The target is a YbaB/EbfC family DNA-binding protein from Micromonosporaceae. Its site is mostly helical, with strand and loop residues alongside, and mixes aromatic and aliphatic side chains with several charged ones.

Target sequence: MTGPIEQFRTELEASPISGRSPDGWVQVGRDRHGEISVRIEPGAFRSLSHRQLTDEIRGALTAAVADYSRISDRLFQRWGGAW

The binder is a nanobody (VHH) that starts as: QVQLQESGGGLVQAGGSLRLSCAASGSTFIILFMGWYRQAPGKEREFVAGIARGGSTKYADSVKGRFTISRDNAKNTVYLQMNSLKPEDTAVYYCAVLAVDTGNVFGGSSDLETYWGQGTQVTVSS

The two are predicted to dock like this:
């Protein structure tokens, strides 16, 4: 039998998340099954230095972590006093 | 690991006010929920108030209208403003934080853990 914190974890892990870099060159995601995706826009390797691309990847990951936090906030009212 | 530093407790007369603070520190954690529980002698620990990272709040019925919870995400600090205090509010107040390691966001096992402060005594005299 699944407890409230484990049900919250299951719902959060099954929620798709995504993050897009500030300049839009990189998008990362995790689907409901935990599969990771990365998209790098065409021309990024011609237009960006290695450092700029690294910064865009980091920005996309940071945005995805923010998306994770947003989803947890949505779930809060169901689980907020049960943790 | 997340470590919690509580402050602001003490002795106050009924009708008075206190403000509790709890600062969370640690590396690589996202703090999803912060809140306060309390435990009076001989009683079960009870939920008082909680706040999500995005600002949504929840309160126990016994404190609604008198207590206000807030957080500063830049400082990872949660505050509890306690007004119109009653002797029934006398308890040890515990800061509580629900956190996840950032490395687990993308498909590691979720390592959601509740971290507890050491507690701060609030005593309300009549």
């Amino acid at each position: 039998m699944t407890g409230p914190i484990e049900q919250f974890r299951t719902e959060l892990e099954a929620s798709p998340i995504s993050g897009r870099s500030p300049d839009g060159w990189v998008q990362v995601g995790r689907d409901r099954h935990g599969e990771i995706s990365v998209r790098i826009e065409p021309g990024a390797f011609r237009s960006l230095s290695h450092r700029q691309l690294t910064d865009e990847i980091r920005g996309a990951l940071t945005a995805a972590v923010a998306d994770y936090s947003r989803i947890s906030d949505r779930l809060f009212q169901r689980w907020g006093g049960a943790w | 690991q997340v470590q919690l530093q509580e402050s602001g407790g003490g002795l106050v007369q009924a009708g008075g006010s206190l403000r509790l603070s709890c600062a969370a520190s640690g590396s690589t954690f996202i703090i999803l929920f912060m809140g306060w529980y309390r435990q009076a002698p001989g009683k079960e620990r009870e939920f008082v108030a909680g706040i999500a990272r995005g600002g949504s709040t929840k309160y126990a019925d016994s404190v609604k209208g008198r207590f206000t919870i807030s957080r500063d995400n830049a400082k990872n600090t949660v505050y509890l403003q306690m007004n119109s205090l009653k002797p029934e509010d006398t308890a040890v107040y515990y800061c509580a934080v629900l956190a996840v390691d950032t490395g687990n966001v993308f498909g590691g096992s979720s390592d959601l853990e509740t971290y507890w402060g050491q507690g701060t005594q609030v005593t309300v005299s009549s």

All structures here are computed, and every verdict on binding is a prediction drawn from the modelled interface, with nothing measured. Numbering is sequential along each chain and follows no antibody scheme. Each design makes its changes to the running best, initially the starting nanobody.

The first design, Leu32His with Leu112Phe, is predicted to be deleterious. In the starting binder, Leu32 of CDR1 rests against target Ser72, and Leu112 of CDR3 against target Phe8 and Arg9. Both leucines become rigid rings, which may fit less easily, but the variant has no reliable pose to check this against.

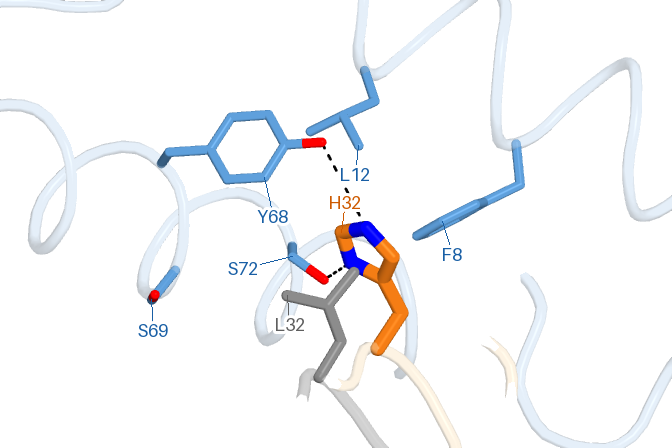
Leu32His is shown near target Phe8, Tyr68 and Ser72, with the old side chain gray, the new one orange and target residues blue. The close-ups each come from a single predicted structure, whose polar contacts are dashed; the description keeps to bonds found in a majority of the models.

Lys58Asp with Val105Glu is predicted to be strongly deleterious. Binder Lys58 in CDR2 lies against target Phe76, while Val105 in CDR3 touches target Tyr68 and makes a backbone hydrogen bond to target Arg30. The new contacts are uncertain, but carboxylates are costly to strip of water and probably make poor partners for these aromatic rings.

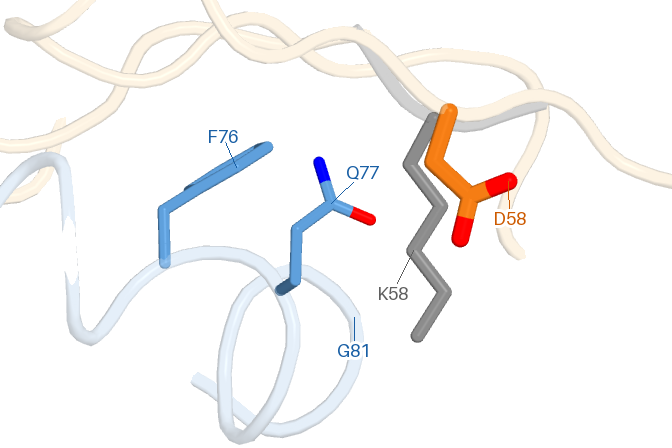
Lys58Asp, laid onto the earlier pose, is shown with target Phe76, Gln77 and Gly81.

For Ala52Tyr with Phe106Tyr, the prediction is again strongly deleterious. Binder Ala52 in CDR2 sits against target Asp73 and Phe76, and Phe106 in CDR3 occupies a hydrophobic patch of target Ile17, Val28, Ile36, Leu61 and Ala64. Crowding at 52 or a buried hydroxyl at 106 could be responsible, though the variant cannot be placed with confidence.

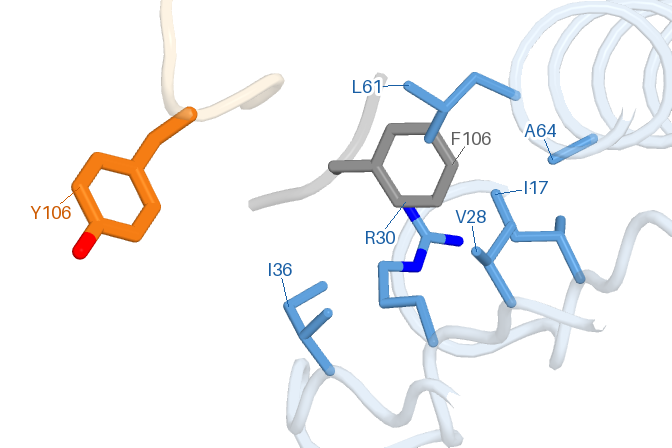
Phe106Tyr, laid onto the earlier pose, is shown among target Ile17, Val28, Ile36, Leu61 and Ala64.

Two CDR3 changes, Ser109Lys and Thr114Trp, are together predicted to be deleterious. The original residues only graze the target, at its Glu13 and Trp83 respectively. Lysine could in principle pair with the glutamate and tryptophan stack on the indole, but no dependable pose supports either interaction.

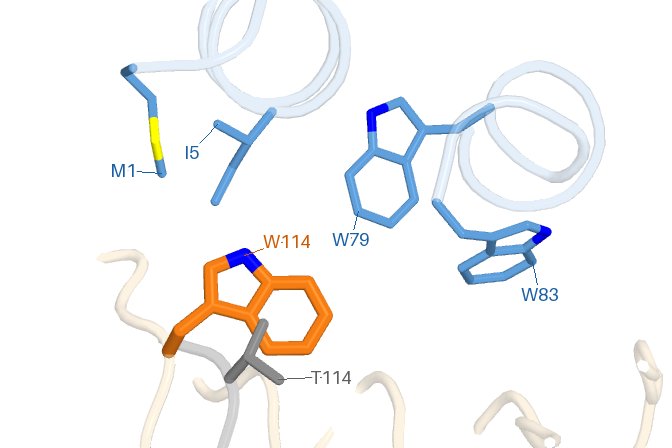
Thr114Trp is shown with target Met1, Ile5, Trp79 and Trp83.

Pairing Leu32Val with Leu112Phe is also predicted to be deleterious. This again replaces the leucines that meet target Ser72, Phe8 and Arg9, and the resulting geometry is unclear. Binder Phe112 is shared with the first design, which makes it a suspect, but both designs also alter position 32.

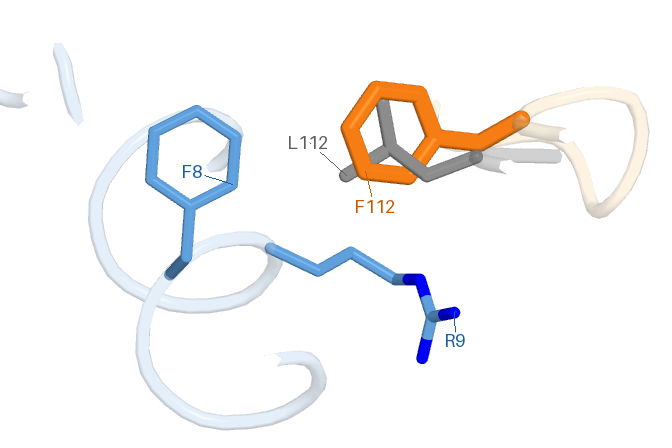
Leu112Phe, laid onto the earlier pose, is shown beside target Phe8 and Arg9.

Lys58Phe with Thr114Val gives a deleterious prediction. The binder lysine lies on target Phe76, and the threonine brushes target Trp83. Greasier side chains look reasonable beside aromatic rings, so the old contacts do not explain the result, and the new ones cannot be assigned.

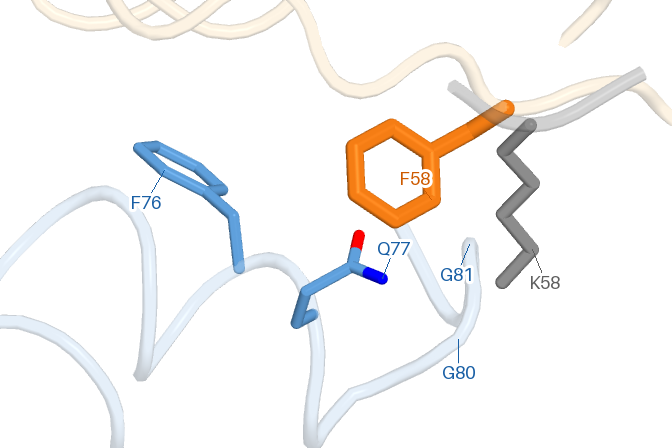
Lys58Phe is shown with target Phe76, Gln77, Gly80 and Gly81.

Gly35Leu in CDR1 with Gly108Ser in CDR3 is predicted to be beneficial, and both enter the running best. Binder Gly35 hardly reaches target Trp83, whereas leucine packs against both target Trp79 and Trp83, plausibly filling empty space. Position 108 stays at the fringe of target Glu13.

Elsewhere, binder Lys58 gains a hydrogen bond to the backbone of target Trp79, binder Phe106 trades target Leu61 for Gly29 and Arg30, and binder Arg53 loses its backbone bond to target Asp73. The contacts point toward the leucine, but neither change is tested alone.

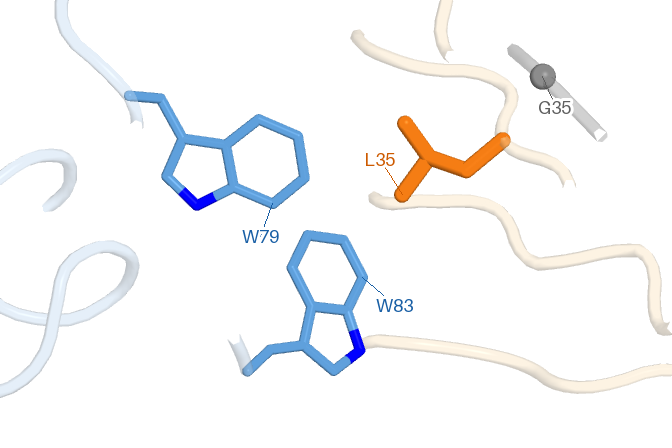
Gly35Leu is shown beside target Trp79 and Trp83.

On this new background, Ile30Phe with Gly50His is predicted to be strongly deleterious. Binder Ile30 in CDR1 contacts target Val65, and Gly50 in CDR2 just reaches target Phe76. Both changes add a ring, so crowding is a reasonable guess, although no trustworthy pose emerges.

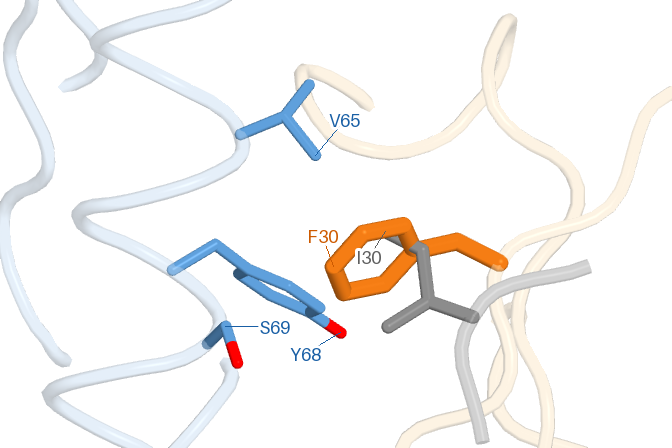
Ile30Phe is shown with target Val65, Tyr68 and Ser69.

The CDR2 pair Ala52Phe and Ser56Arg is predicted to be deleterious. Both original residues lie against target Phe76, with the alanine also touching target Asp73 and the serine hydrogen bonding to it. Arginine might seem a natural partner for that aspartate, but this close approach may suit small side chains. Where the larger ones would sit is unresolved.

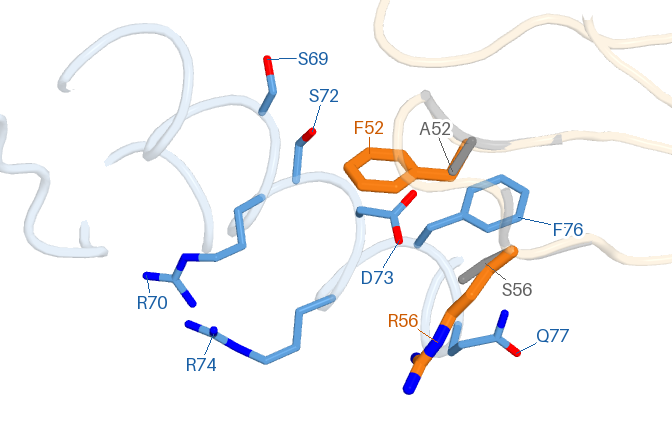
Ala52Phe and Ser56Arg, laid onto the earlier pose, are shown near target Ser72, Asp73, Phe76 and Gln77.

Combining Phe33Ala with the reversion Leu35Gly is predicted to be deleterious. In the running best, Phe33 covers target Phe8, Ser72 and Phe76, while Leu35 meets target Trp79 and Trp83. The variant has no reliable pose, but trimming both CDR1 side chains presumably leaves this aromatic surface poorly covered.

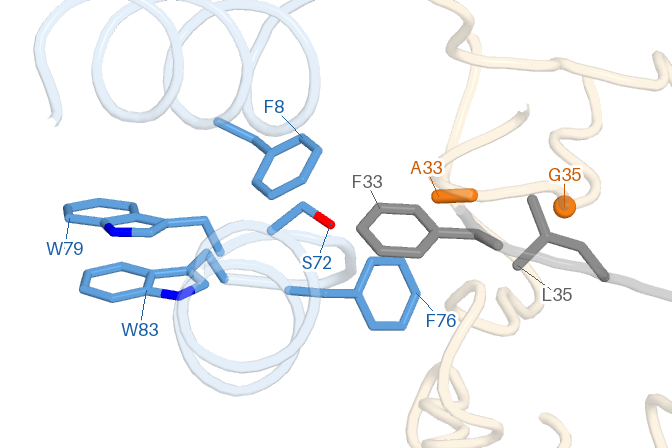
Phe33Ala and Leu35Gly are shown with target Phe8, Ser72, Phe76, Trp79 and Trp83.

Val100Thr with Thr114Asn, both in CDR3, is predicted to be neutral and is not kept. Threonine is shaped much like valine and preserves the contact with target Tyr68, while asparagine replaces packing on target Trp83 with a hydrogen bond. Binder Leu35 picks up target Phe76 as binder Ser56 loses it, and binder Lys58 drops its bond to target Trp79. These exchanges may roughly cancel.

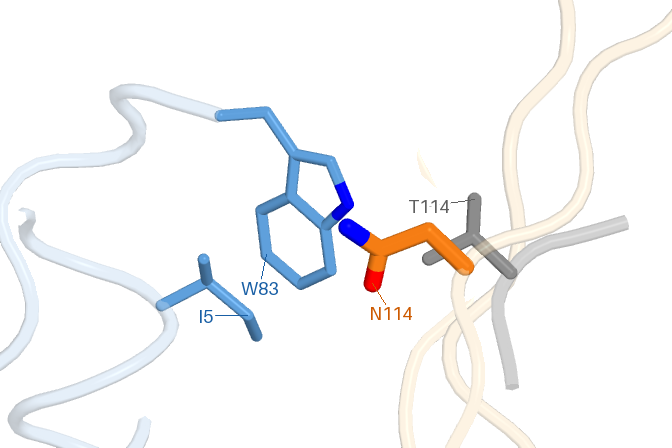
Thr114Asn is shown beside target Ile5 and Trp83.

Ile30Ser with Phe33Leu is predicted to be strongly beneficial, and this design becomes the running best. Binder Ser30 gives up the contact with target Val65 and finds no lasting partner. Binder Leu33 keeps target Phe8 and Phe76 and exchanges Ser72 for Trp83, suggesting that a branched aliphatic group fits well among these rings.

Binder Arg53 also recovers its backbone bond to target Asp73, and binder Lys58 gains a bond to the backbone of target Phe76. Binder Leu32 shifts from target Tyr68 to Ser69, and binder Leu98 leaves target Ile5. The gain may reflect this wider resettling, and it cannot be credited to either change alone.

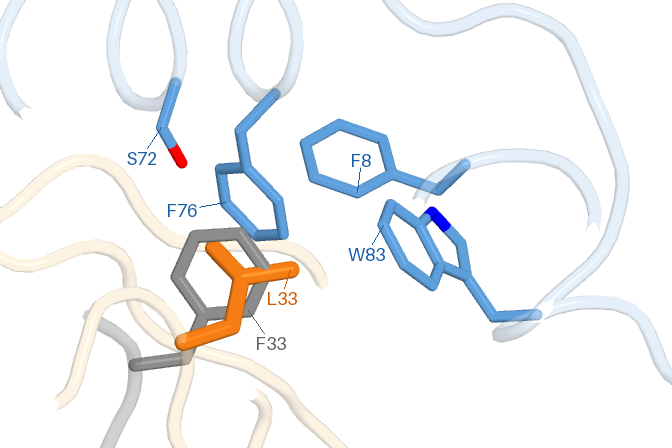
Phe33Leu is shown among target Phe8, Ser72, Phe76 and Trp83.

Making the two reversions Leu33Phe and Leu35Gly is predicted to be strongly deleterious. Between them, these leucines contact target Ile5, Phe8, Phe76 and Trp83, and without them the binder cannot be confidently placed. Binder Ser30 and Ser108 are still present, so the leucines appear to matter as a pair, whatever their individual shares.

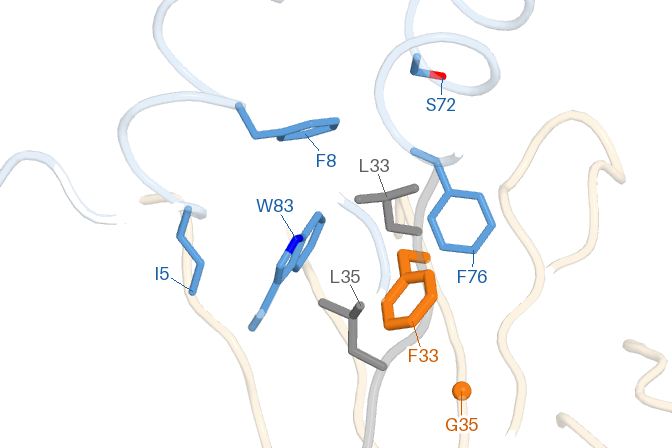
Leu33Phe and Leu35Gly are shown with target Ile5, Phe8, Ser72, Phe76 and Trp83.

The prediction for Arg53Lys with Asp111Ser is neutral, so the running best stands. Binder position 53 bonds to target Asp73 through its backbone, which lysine does equally well. In CDR3, Asp111 forms a salt bridge with target Arg30 and both packs against and hydrogen bonds to target Tyr68, but it also sits near the like charge of target Glu13. Serine only skims all three, so relief from repulsion may offset the lost attractions.

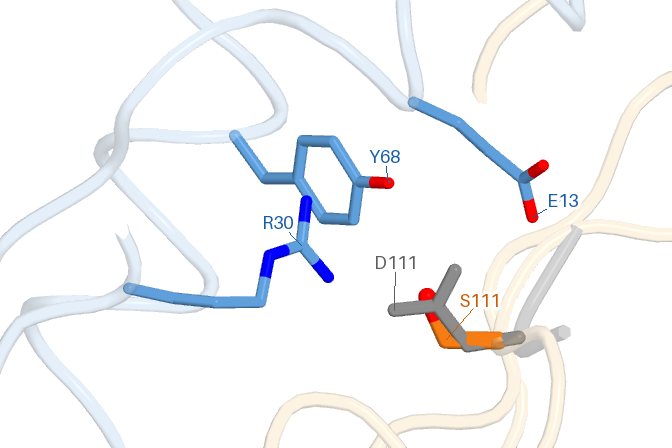
Asp111Ser is shown with target Glu13, Arg30 and Tyr68.

Gly50Phe with Leu98Tyr is predicted to be strongly deleterious. Binder Gly50 lies at the edge of target Phe76, and Leu98 in CDR3 rests on target Phe8 and Arg9. The new arrangement is uncertain. Both designs with a ring at position 50 fare very poorly, hinting at limited room, though each carries a second change.

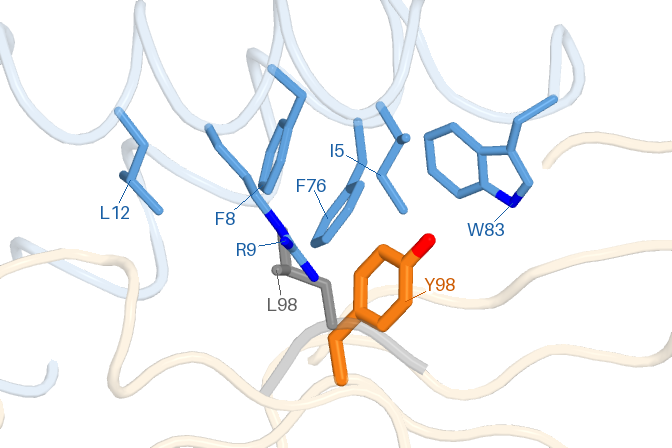
Leu98Tyr is shown near target Ile5, Phe8, Arg9, Phe76 and Trp83.

Together, Ala96Tyr and Leu112Lys in CDR3 are predicted to be deleterious. Tyrosine reaches target Ile5, where alanine has no stable contact. Lysine, however, gives up the leucine's packing on target Arg9, Leu12, Glu13 and Tyr68 and its backbone bond to Arg9. Binder Val105 and Ser110 also lose hydrogen bonds, and these losses probably outweigh the added packing here and at binder positions 105 and 106.

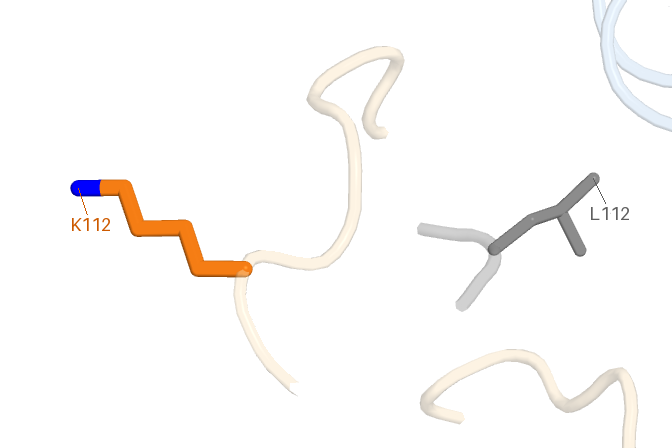
Leu112Lys is shown with the old binder laid onto the new pose and no target residue close enough to draw.

Ile51Phe with Asp111Glu yields a deleterious prediction. Binder position 51 in CDR2 remains marginal to target Phe76, and glutamate reproduces the aspartate's interactions with target Glu13, Arg30 and Tyr68, so the local contacts do not explain it. A subtle shift may be involved, since binder Arg53 and Lys58 lose bonds to target Asp73 and Trp79, although binder Ser56 gains one to target Gln77.

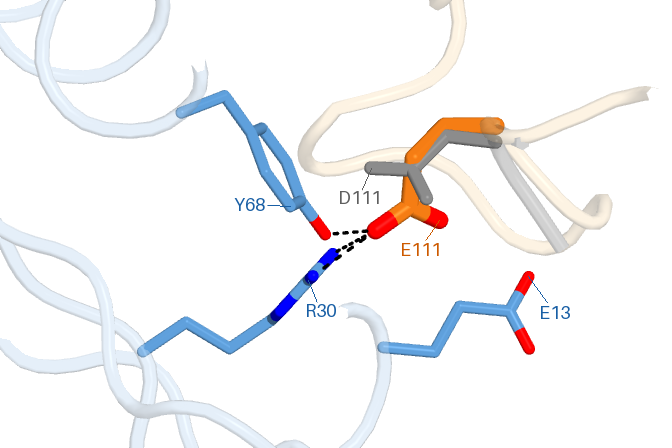
Asp111Glu is shown with target Glu13, Arg30 and Tyr68.

Ala96Trp with Val105Ala is predicted to be deleterious. The ring at binder position 96 again reaches target Ile5, but binder Thr114 loses its own contact there. Alanine at 105 retains neither the packing on target Tyr68 nor the backbone bond to target Arg30, suggesting that valine helps hold this part of the loop in place.

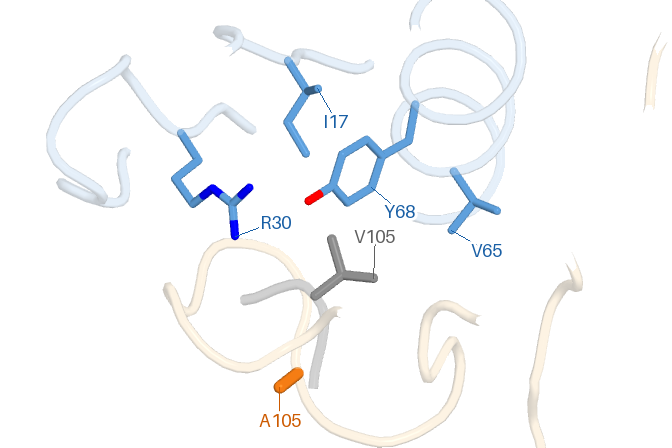
Val105Ala is shown with target Ile17, Arg30, Val65 and Tyr68.

With Arg53Tyr and Leu112Trp, the predicted effect is deleterious. Tyrosine touches target Ser69 but lacks the backbone bond to target Asp73. Tryptophan keeps the leucine's packing partners and hydrogen bonds to target Glu13, yet loses the backbone bond to target Arg9, while binder Ser110 loses its bond to that glutamate. The bulkier rings may be displacing the loops from their bonding positions.

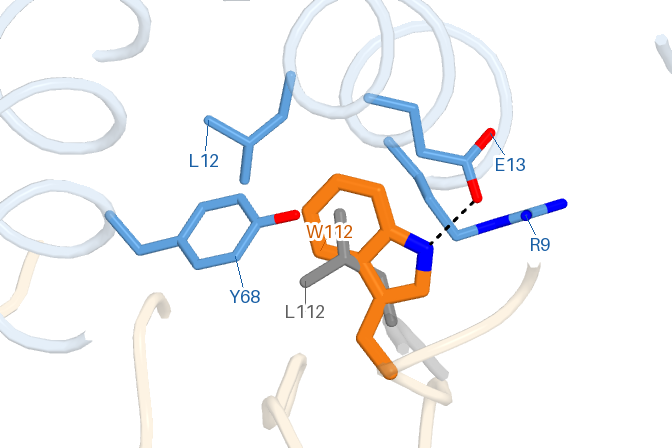
Leu112Trp is shown among target Arg9, Leu12, Glu13 and Tyr68.

The best design overall carries Ile30Ser, Phe33Leu, Gly35Leu and Gly108Ser. It is predicted to be a large improvement on the start, with moderate confidence in the modelled interface.

Final sequence: QVQLQESGGGLVQAGGSLRLSCAASGSTFSILLMLWYRQAPGKEREFVAGIARGGSTKYADSVKGRFTISRDNAKNTVYLQMNSLKPEDTAVYYCAVLAVDTGNVFGSSSDLETYWGQGTQVTVSS

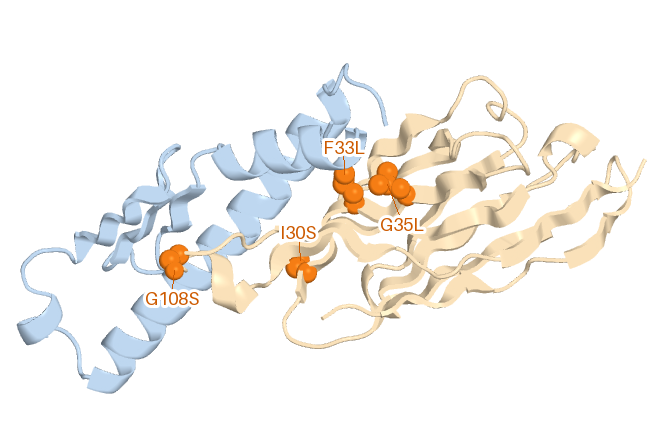
The final complex is shown with the target pale blue, the binder pale orange and side chains that differ from the start as orange spheres.

Against this target, the predictions favor medium-sized aliphatic side chains on the surface formed by its Ile5, Phe8, Phe76 and Trp83, particularly the leucine pair at binder positions 33 and 35. In CDR2, they favor small residues at 50, 52 and 56, backbone bonds from 53 and 54 to target Asp73, and a lysine at 58 that reaches the target backbone.

In CDR3, the favored arrangement has Phe106 in the hydrophobic patch around target Val28 and Ile36, Val105 on target Tyr68, and leucines at 98 and 112 against the helix bearing target Arg9. Binder positions 100, 111 and 114 appear to tolerate some small polar replacements, and position 30 needs no direct contact.

The predictions disfavor designs that add rings to CDR2, put charges in place of binder Val105 or Leu112, or trim away the packing at 33 and 35. Because every change comes with a partner, these preferences are firmer for the combinations than for any single residue.